The target was a bacterial restriction endonuclease subunit S, with this sequence: MHKIERLLQTLAPKGVEFRKIGEICLIKRGRVIAKTILQKNGKYPVYSSQTLNNGILGFIDTYDFDGEFLTWTTDGAYAGSVFYRNGRFSITNVCGLLQVIQDNILHKYLYYILQITAPLYVSSGMGNPKLMSAIMQQIEVPIPPL

The starting antibody Fv, numbered sequentially along each chain, was: VH: EVQLVESGGGLIQPGGSLRLSCAASGFTISKIVMSWVRQAPGKGLEWVSVIWLLGSTKYADSVKGRFTISRDNSKNTLYLQMSSLRAEDTAVYYCARVADHFFDYWGQGTMVTVSS VL: DIQMTQSPFTLSASVGDRVTITCRASQSIAYDLNWYQQKPGKAPKLLIYAIDDLRSGVPSRFSGSESGTDFTLTISSLQPEDFATYYCQQGKSLPWTFGQGTKVEIK

The predicted pose of the binder on its target:
């Protein structure tokens, strides 16, 4: 049995409502971070489009975010990859960020749902695969009742 | 251990058809982005085709409409169906695994010679 | 299409020399610059990905760097096993493209 099916059976025996990611999360993109400023001994990770090494591009002694978030790879062969983040970090402009703003919705719940769902919305268009913020915010996910 | 083994190369006349195979082991081919890259004798490397995770495909302009990349997940095998072959298609053909934005594993290659 | 212009095409060097190979992209490719080594009759082998990240098992004498759209592979002290052809490759956009190659030969 799929992890998501088990979770839904446990949390929502009466059925589920579907909500758009843009309604339940803040969505941000990172900034341009030159690889030359990254330090081998830096304190905090910088995440980018990589899926290797848990998405880490490198490290710096500053952070743009502190707390619980999800990130996703917006561009590349493995666009639509979703990661759980809890701590201090920064992201590049080819990495997206989700912060749950709806009470009673767990980041871990969305993490497992989006790991399966987000890749299905990836577009290859004319070039490398992409999952842009405009599409991410329209993805509908099941939300169990209280 | 990751291994990629190409086969199916050989000598073929112009206009002919040939199917290359790449047997993969040490990973599940349906979960990895796969590509073909070729190298004409004494020349550099040229990207040929890619198959994305959901099965959609892209091709270099030089082969579009003549080559088809595909995979058989039950055999863990990647294919390149080549048709309307030309002398300029003469090359070693490599099966390659795509990691992020680079080719982390390559097969040993199979030679295709298109000559009358 | 993104063109990768590699130089020099051929380089003669002695064991122990510092070797520098340059690759220029025709437009921005962000972090998506990779380097491969190929010995005669063999498949290419990944050395460096994402400009300067060494693949596991690659000796530390290999290094990568960037300045704008110019990228450099450096071998700090050439060894006998380093005589090969080297290719840069961009993964930013299709078609993925390679430089023309640099053959490093024994002087």
């Amino acid at each position: 049995m799929h992890k998501i099916e088990r979770l839904l059976q446990t949390l929502a025996p009466k059925g589920v409502e579907f909500r758009k990611i843009g309604e339940i999360c803040l969505i941000k993109r990172g900034r341009v971070i030159a690889k030359t400023i990254l330090q081998k001994n830096g304190k905090y990770p910088v995440y980018s489009s990589q899926t290797l090494n848990n998405g880490i591009l490198g490290f710096i002694d500053t952070y743009d975010f502190d707390g619980e978030f999800l990130t996703w790879t917006t561009d590349g062969a493995y666009a639509g990859s979703v990661f759980y983040r809890n701590g201090r970090f920064s992201i590049t402009n080819v990495c997206g960020l989700l912060q749950v703003i709806q009470d009673n919705i767990l980041h871990k719940y969305l993490y497992y749902i989006l790991q399966i769902t987000a890749p299905l919305y990836v577009s290859s268009g004319m070039g490398n695969p992409k999952l842009m913020s405009a599409i991410m915010q329209q993805i509908e996910v099941p939300i169990p009742p209280l | 251990e990751v291994q990629l083994v190409e086969s199916g190369g050989g000598l073929i006349q112009p206009g002919g058809s040939l199917r290359l195979s790449c047997a993969a082991s040490g990973f599940t081919i349906s979960k990895i982005v796969m590509s073909w890259v070729r190298q004409a004798p004494g020349k550099g490397l040229e990207w040929v085709s890619v198959i994305w995770l959901l099965g959609s495909t892209k091709y270099a302009d030089s082969v579009k409409g003549r080559f088809t990349i595909s995979r058989d997940n039950s055999k863990n095998t990647l294919y390149l169906q080549m048709s309307s072959l030309r002398a300029e298609d003469t090359a070693v053909y490599y099966c390659a695994r795509v990691a992020d934005h680079f080719f982390d594993y390559w097969g040993q290659g199979t030679m295709v010679t298109v000559s009358s | 299409d993104i063109q990768m212009t590699q130089s020099p095409f051929t380089l003669s060097a002695s064991v122990g020399d510092r070797v520098t190979i340059t690759c220029r992209a025709s437009q921005s490719i962000a972090y998506d610059l990779n380097w491969y080594q190929q010995k005669p009759g063999k498949a290419p082998k990944l050395l460096i990905y994402a400009i300067d990240d060494l693949r596991s098992g690659v000796p530390s004498r290999f290094s990568g760097s960037e300045s704008g759209t110019d990228f450099t592979l450096t071998i700090s002290s050439l060894q006998p096993e380093d005589f090969a052809t080297y290719y840069c490759q961009q993964g930013k956009s299709l078609p993925w493209t390679f430089g023309q190659g640099t053959k490093v030969e024994i002087k």

Every structure and every verdict on binding here came from prediction, not measurement.

The first candidate changed D to L at VH position 100, in CDR-H3, and the predicted outcome was a large loss of binding. The aspartate had rested against target Q50 and hydrogen-bonded to the T51 side chain and the backbone of T51 and L52. With leucine there, the Fv could not be placed reliably on the target. Leucine branches much as aspartate does, but its side chain cannot hydrogen-bond, so it probably left those polar groups without a partner.

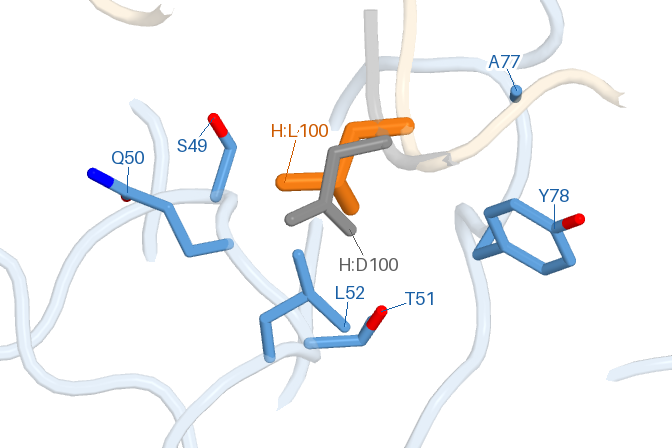
D to L at VH position 100, overlaid on the earlier pose, with the old side chain in gray, the new one in orange and target residues including Q50, T51 and L52 in blue. Dashes in these pictures mark polar contacts in a single prediction; only those that persist from model to model count as bonds in the text.

The starting design therefore remained the template, the best design so far. Binding was next computed for S to R at VH position 56, in CDR-H2, and it suffered. The serine had only grazed target S124, whereas the arginine reached the backbone of target V122 and made a hydrogen bond. That bond may not have repaid the cost of ordering and partly desolvating a long, charged side chain.

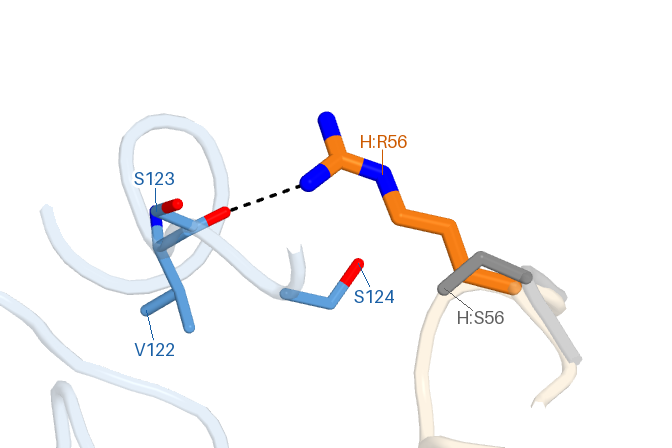
S to R at VH position 56, beside target V122, S123 and S124.

Changing Y to V at VL position 31, in CDR-L1, was predicted to be highly detrimental. The tyrosine had hydrogen-bonded to the backbone of target I33 while lying against K35, L57 and T92. Valine kept only the K35 contact, and elsewhere VL L94 came away from target G127. A short aliphatic side chain apparently could not replace the reach of the ring and its hydroxyl.

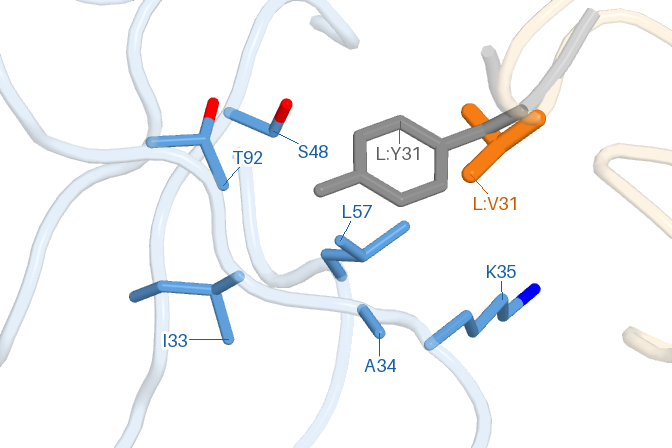
Y to V at VL position 31, with target I33, K35, L57 and T92.

Against the template, I to L at VH position 32, in CDR-H1, made a poorer predicted binder. The isoleucine had scarcely met target Y78, and the leucine settled against it. The contacts did not explain the loss, but the case showed that closer packing need not improve a design.

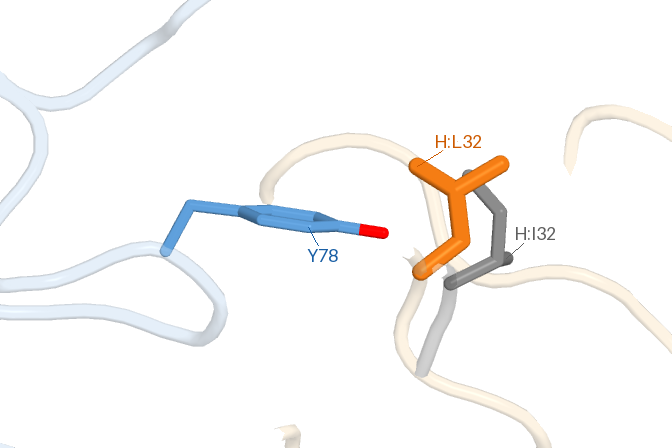
I to L at VH position 32, next to target Y78.

The next candidate paired K to M at VH position 31 with L to T at VL position 94, and their effect was to weaken modelled binding greatly. The lysine, in CDR-H1, had only brushed target Y78, while the leucine, in CDR-L3, had covered target G127. No dependable model of the new complex emerged. Losing the leucine's packing was a plausible cause, but neither substitution was tested alone.

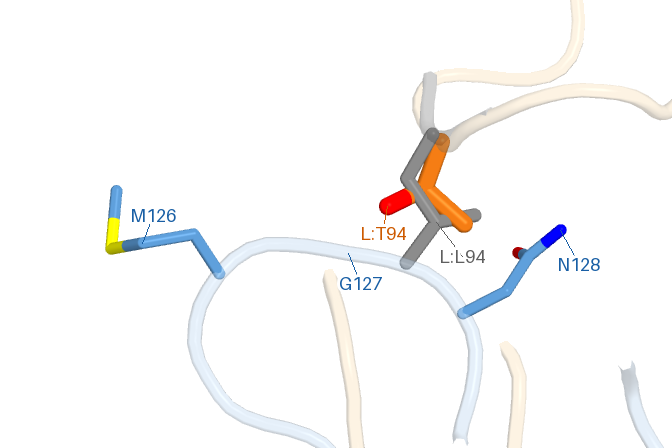
L to T at VL position 94, overlaid on the earlier pose, with target M126, G127 and N128.

For I to V at VL position 29 together with D to E at VL position 53, the predicted outcome was a gain in binding. Position 29, in CDR-L1, made no persistent contact with the target as either residue. In CDR-L2, the aspartate had formed a salt bridge with target K35, and the glutamate bridged to both K35 and K40. An extra methylene presumably let the same charge reach further, although an indirect contribution from the valine could not be excluded. Both substitutions were carried forward in the new template.

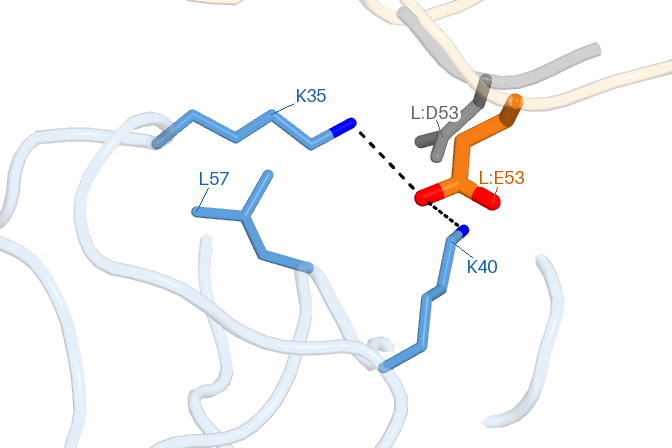
D to E at VL position 53, with target K35, K40 and L57.

Binding was then computed for D to G at VH position 100, which hurt it badly. The aspartate's packing and hydrogen bonds along target Q50 to L52 gave way to a main-chain hydrogen bond with target A77. VH H101 also lost its contact with target G76, as did VL E66 with target T36. Removing the carboxylate probably unmoored CDR-H3, and the flexibility of glycine may have added to the cost.

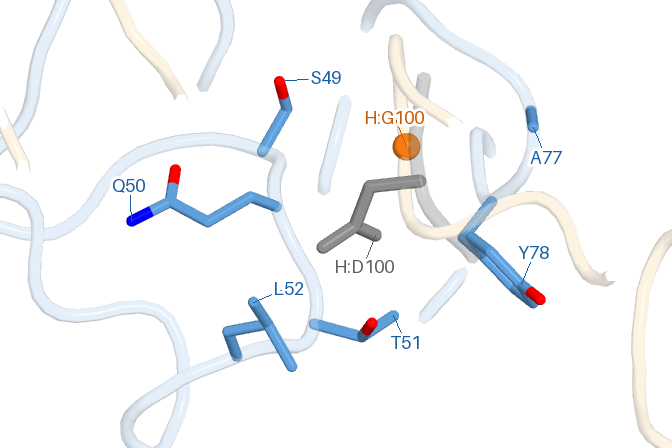
D to G at VH position 100, with target Q50, T51, L52 and A77.

Applied together, Y to W at VL position 31 and L to S at VL position 94 were predicted to be very damaging. Tryptophan lay against target K35, L38 and L57 but lacked the tyrosine's hydrogen bond to the I33 backbone. Serine exchanged the leucine's packing on target G127 for hydrogen bonds to G127 and N128. Further off, VH K58 lost its bond to the backbone of target G125, and VL E66 left target T36. The new interactions seemingly did not make up for the old ones, though the blame could not be divided between the substitutions.

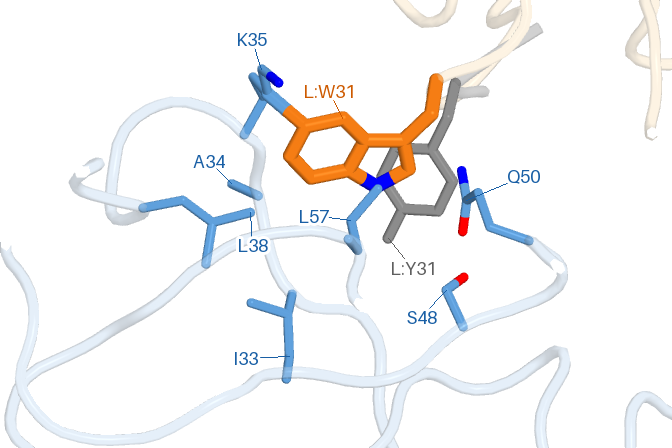
Y to W at VL position 31, among target I33, K35, L38 and L57.

Compared with the template, D to S at VH position 100 left a far poorer predicted binder. Where the aspartate had been secured to target T51 and L52, the serine candidate gave no trustworthy arrangement to inspect. Being small and polar was evidently not enough. A hydroxyl probably lacked the reach and charge with which a carboxylate gathers neighbouring hydrogen-bond donors.

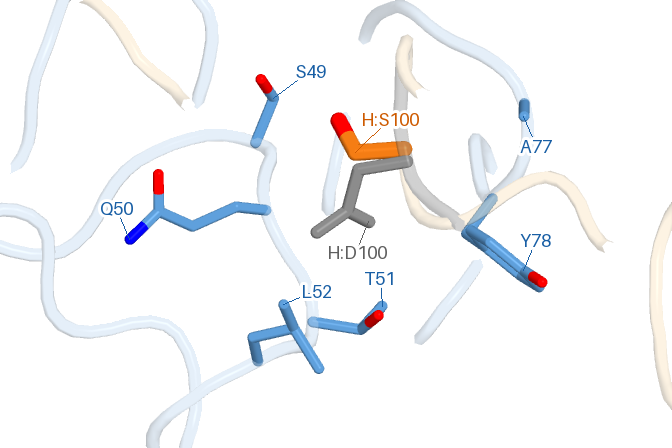
D to S at VH position 100, with target Q50, T51 and L52.

What V to Y at VH position 33 did to computed binding was weaken it severely. This CDR-H1 valine had nestled against target A77 and Y78, with its backbone hydrogen-bonded to Y78. With tyrosine, the position of the Fv on the target became uncertain. The likeliest reading was that an aromatic ring was too bulky for so close an approach.

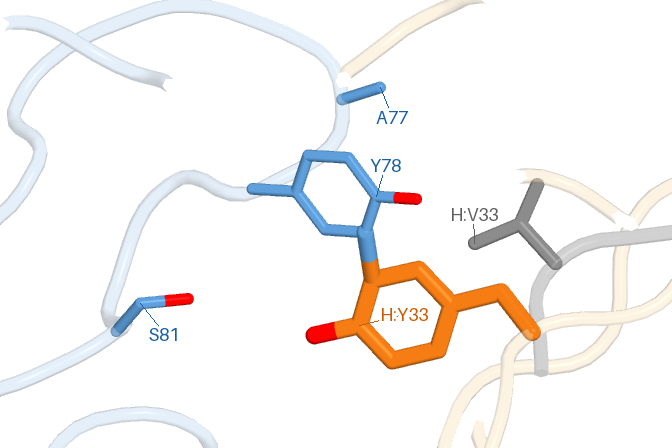
V to Y at VH position 33, with target A77, Y78 and S81.

Combining S to K at VH position 56 with I to Q at VL position 51 resulted in a large predicted loss of binding. In the current template the serine hydrogen-bonded to target S124, whereas lysine merely leaned on it. VL position 51 stayed at the fringe of target K35 before and after. VL W96 gained packing against target N128, and VL E66 lost its contact with target T36. The result echoed the earlier arginine, suggesting that long basic residues did not suit VH position 56, but the glutamine may have contributed too.

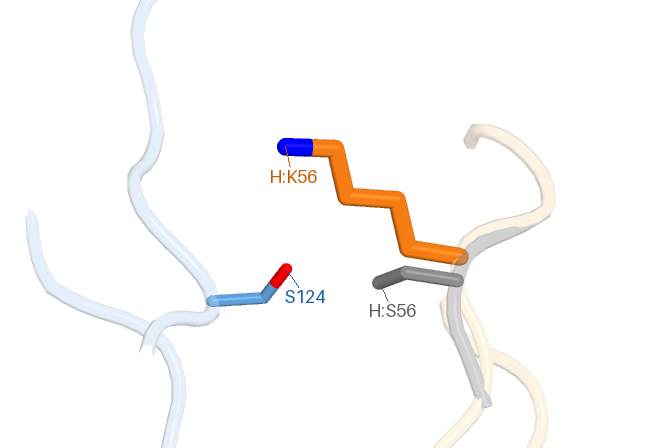
S to K at VH position 56, beside target S124.

Binding was modelled for K to Q at VL position 92, in CDR-L3, which neither helped nor hurt appreciably. Both residues hydrogen-bonded to target N128 through their own backbone, which probably explained why the exchange of side chains mattered so little. The template kept its lysine.

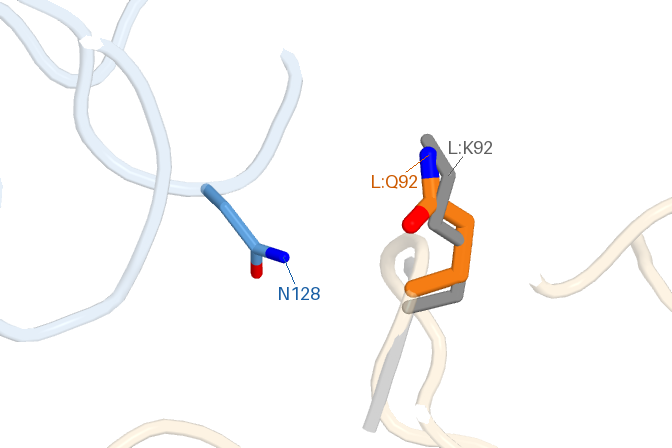
K to Q at VL position 92, next to target N128.

In CDR-H3, H to N at VH position 101 was predicted to be beneficial. The histidine had sat against target G76 and hydrogen-bonded to the backbone of A77. Asparagine gave up the G76 contact but kept the bond, and VL W96 gained packing against target N128. The smaller amide may have supplied the useful polar interaction while letting its neighbours settle more comfortably. This candidate became the template.

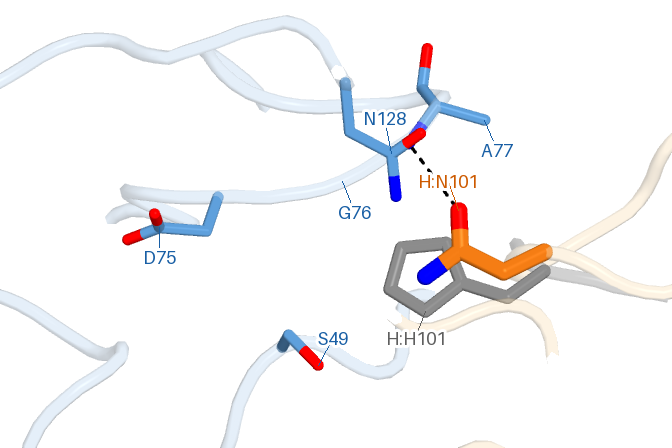
H to N at VH position 101, with target G76, A77 and N128.

Against that template, F to L at VH position 102 with G to P at VL position 91 gave a much poorer predicted binder. The phenylalanine had pressed against target L52, which the leucine hardly reached. Proline preserved the glycine's backbone hydrogen bond to target N128. Elsewhere VL Y31 gained packing with target I33, but VH K58 slipped off target S124 and VL A50 lost its backbone bond to target K35. Reduced hydrophobic contact, a constrained CDR-L3 or both could have been responsible.

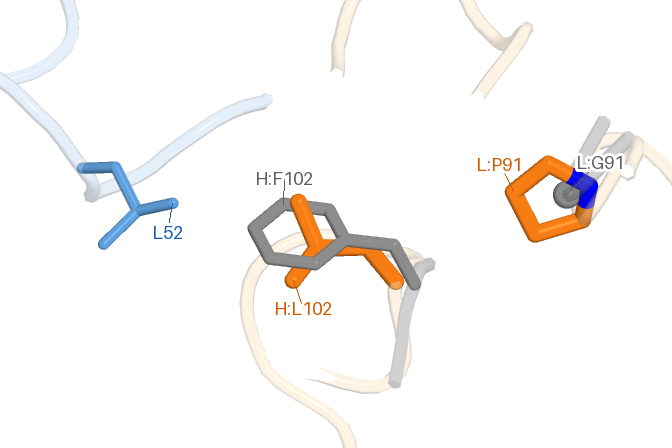
G to P at VL position 91 and F to L at VH position 102, with target L52.

The effect of V to L at VH position 33 was to weaken predicted binding sharply. Leucine retained the valine's contacts with target A77 and Y78, including the backbone hydrogen bond, and the changes appeared around it. VH W52 stopped packing against target A77 and N128, and VH L53 parted from target Y78. New hydrogen bonds, from VH W52 to the A77 backbone and from the VL L94 backbone to N128, did not compensate. As with tyrosine here, extra bulk seemed to be the trouble, with even one more carbon enough to disturb CDR-H2.

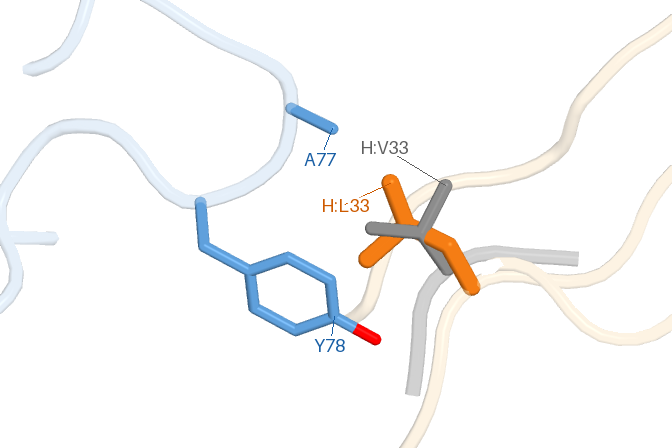
V to L at VH position 33, with target A77 and Y78.

For Y to W at VL position 31 combined with Y to S at VL position 49, the computed outcome was a large loss of binding. Tryptophan kept the contact with target K35 but not those with I33, L57 and T92. The framework tyrosine at position 49 had lain against target L52, whereas serine made no lasting contact. VL A50 also lost its backbone bond to target K35, VL D52 its packing against that lysine, and VL E66 its contact with target T36. Both candidates with tryptophan at VL position 31 thus fared badly, though each carried another substitution that could have shared the blame.

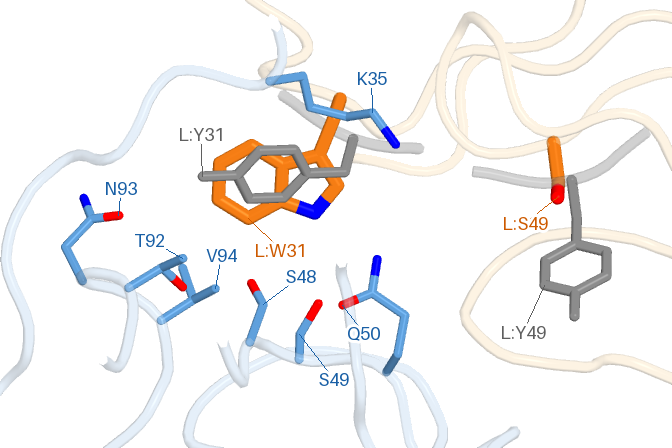
Y to W at VL position 31 and Y to S at VL position 49, with target residues including K35, Q50 and T92.

The best design overall carried I to V at VL position 29, D to E at VL position 53 and H to N at VH position 101. It was predicted to bind far better than the starting Fv, with a confidently modelled interface, and its sequence was: VH: EVQLVESGGGLIQPGGSLRLSCAASGFTISKIVMSWVRQAPGKGLEWVSVIWLLGSTKYADSVKGRFTISRDNSKNTLYLQMSSLRAEDTAVYYCARVADNFFDYWGQGTMVTVSS VL: DIQMTQSPFTLSASVGDRVTITCRASQSVAYDLNWYQQKPGKAPKLLIYAIDELRSGVPSRFSGSESGTDFTLTISSLQPEDFATYYCQQGKSLPWTFGQGTKVEIK

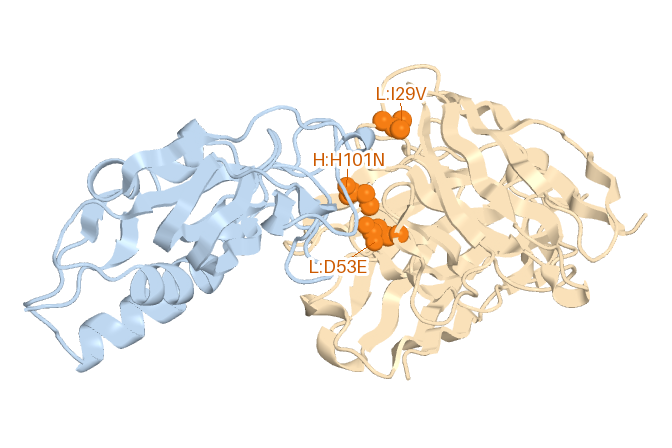
The whole final complex, with the target in pale blue, the binder in pale orange and the side chains that differ from the start as orange spheres.

On the VH side, the predictions favored keeping D100 to hydrogen-bond with target T51 and L52, and a compact V33 against target A77 and Y78, with W52 and L53 packed alongside. They preferred a small amide to histidine at VH position 101, facing the target A77 backbone, and serine at VH position 56, beside target S124. The aromatic rings of VH F102 and VL Y49 against target L52 also looked worth keeping, although that evidence came only from paired substitutions.

On the VL side, they favored Y31, which both packed and hydrogen-bonded, and acidic residues at positions 52 and 53 facing target K35. Glutamate at 53 was favored in company with VL V29, though its additional bridge to target K40 did not appear in the final model. Target G127 and N128 were held by VL L94, W96 and the backbone of positions 91 and 92, the latter accepting lysine or glutamine about equally. The predictions argued against removing the VH D100 carboxylate, enlarging VH V33, replacing VL Y31, exchanging VH I32 for leucine or putting a long basic side chain at VH position 56. The predicted gains came from modest substitutions that preserved an existing salt bridge or hydrogen bond while adjusting the size of the side chain that made it.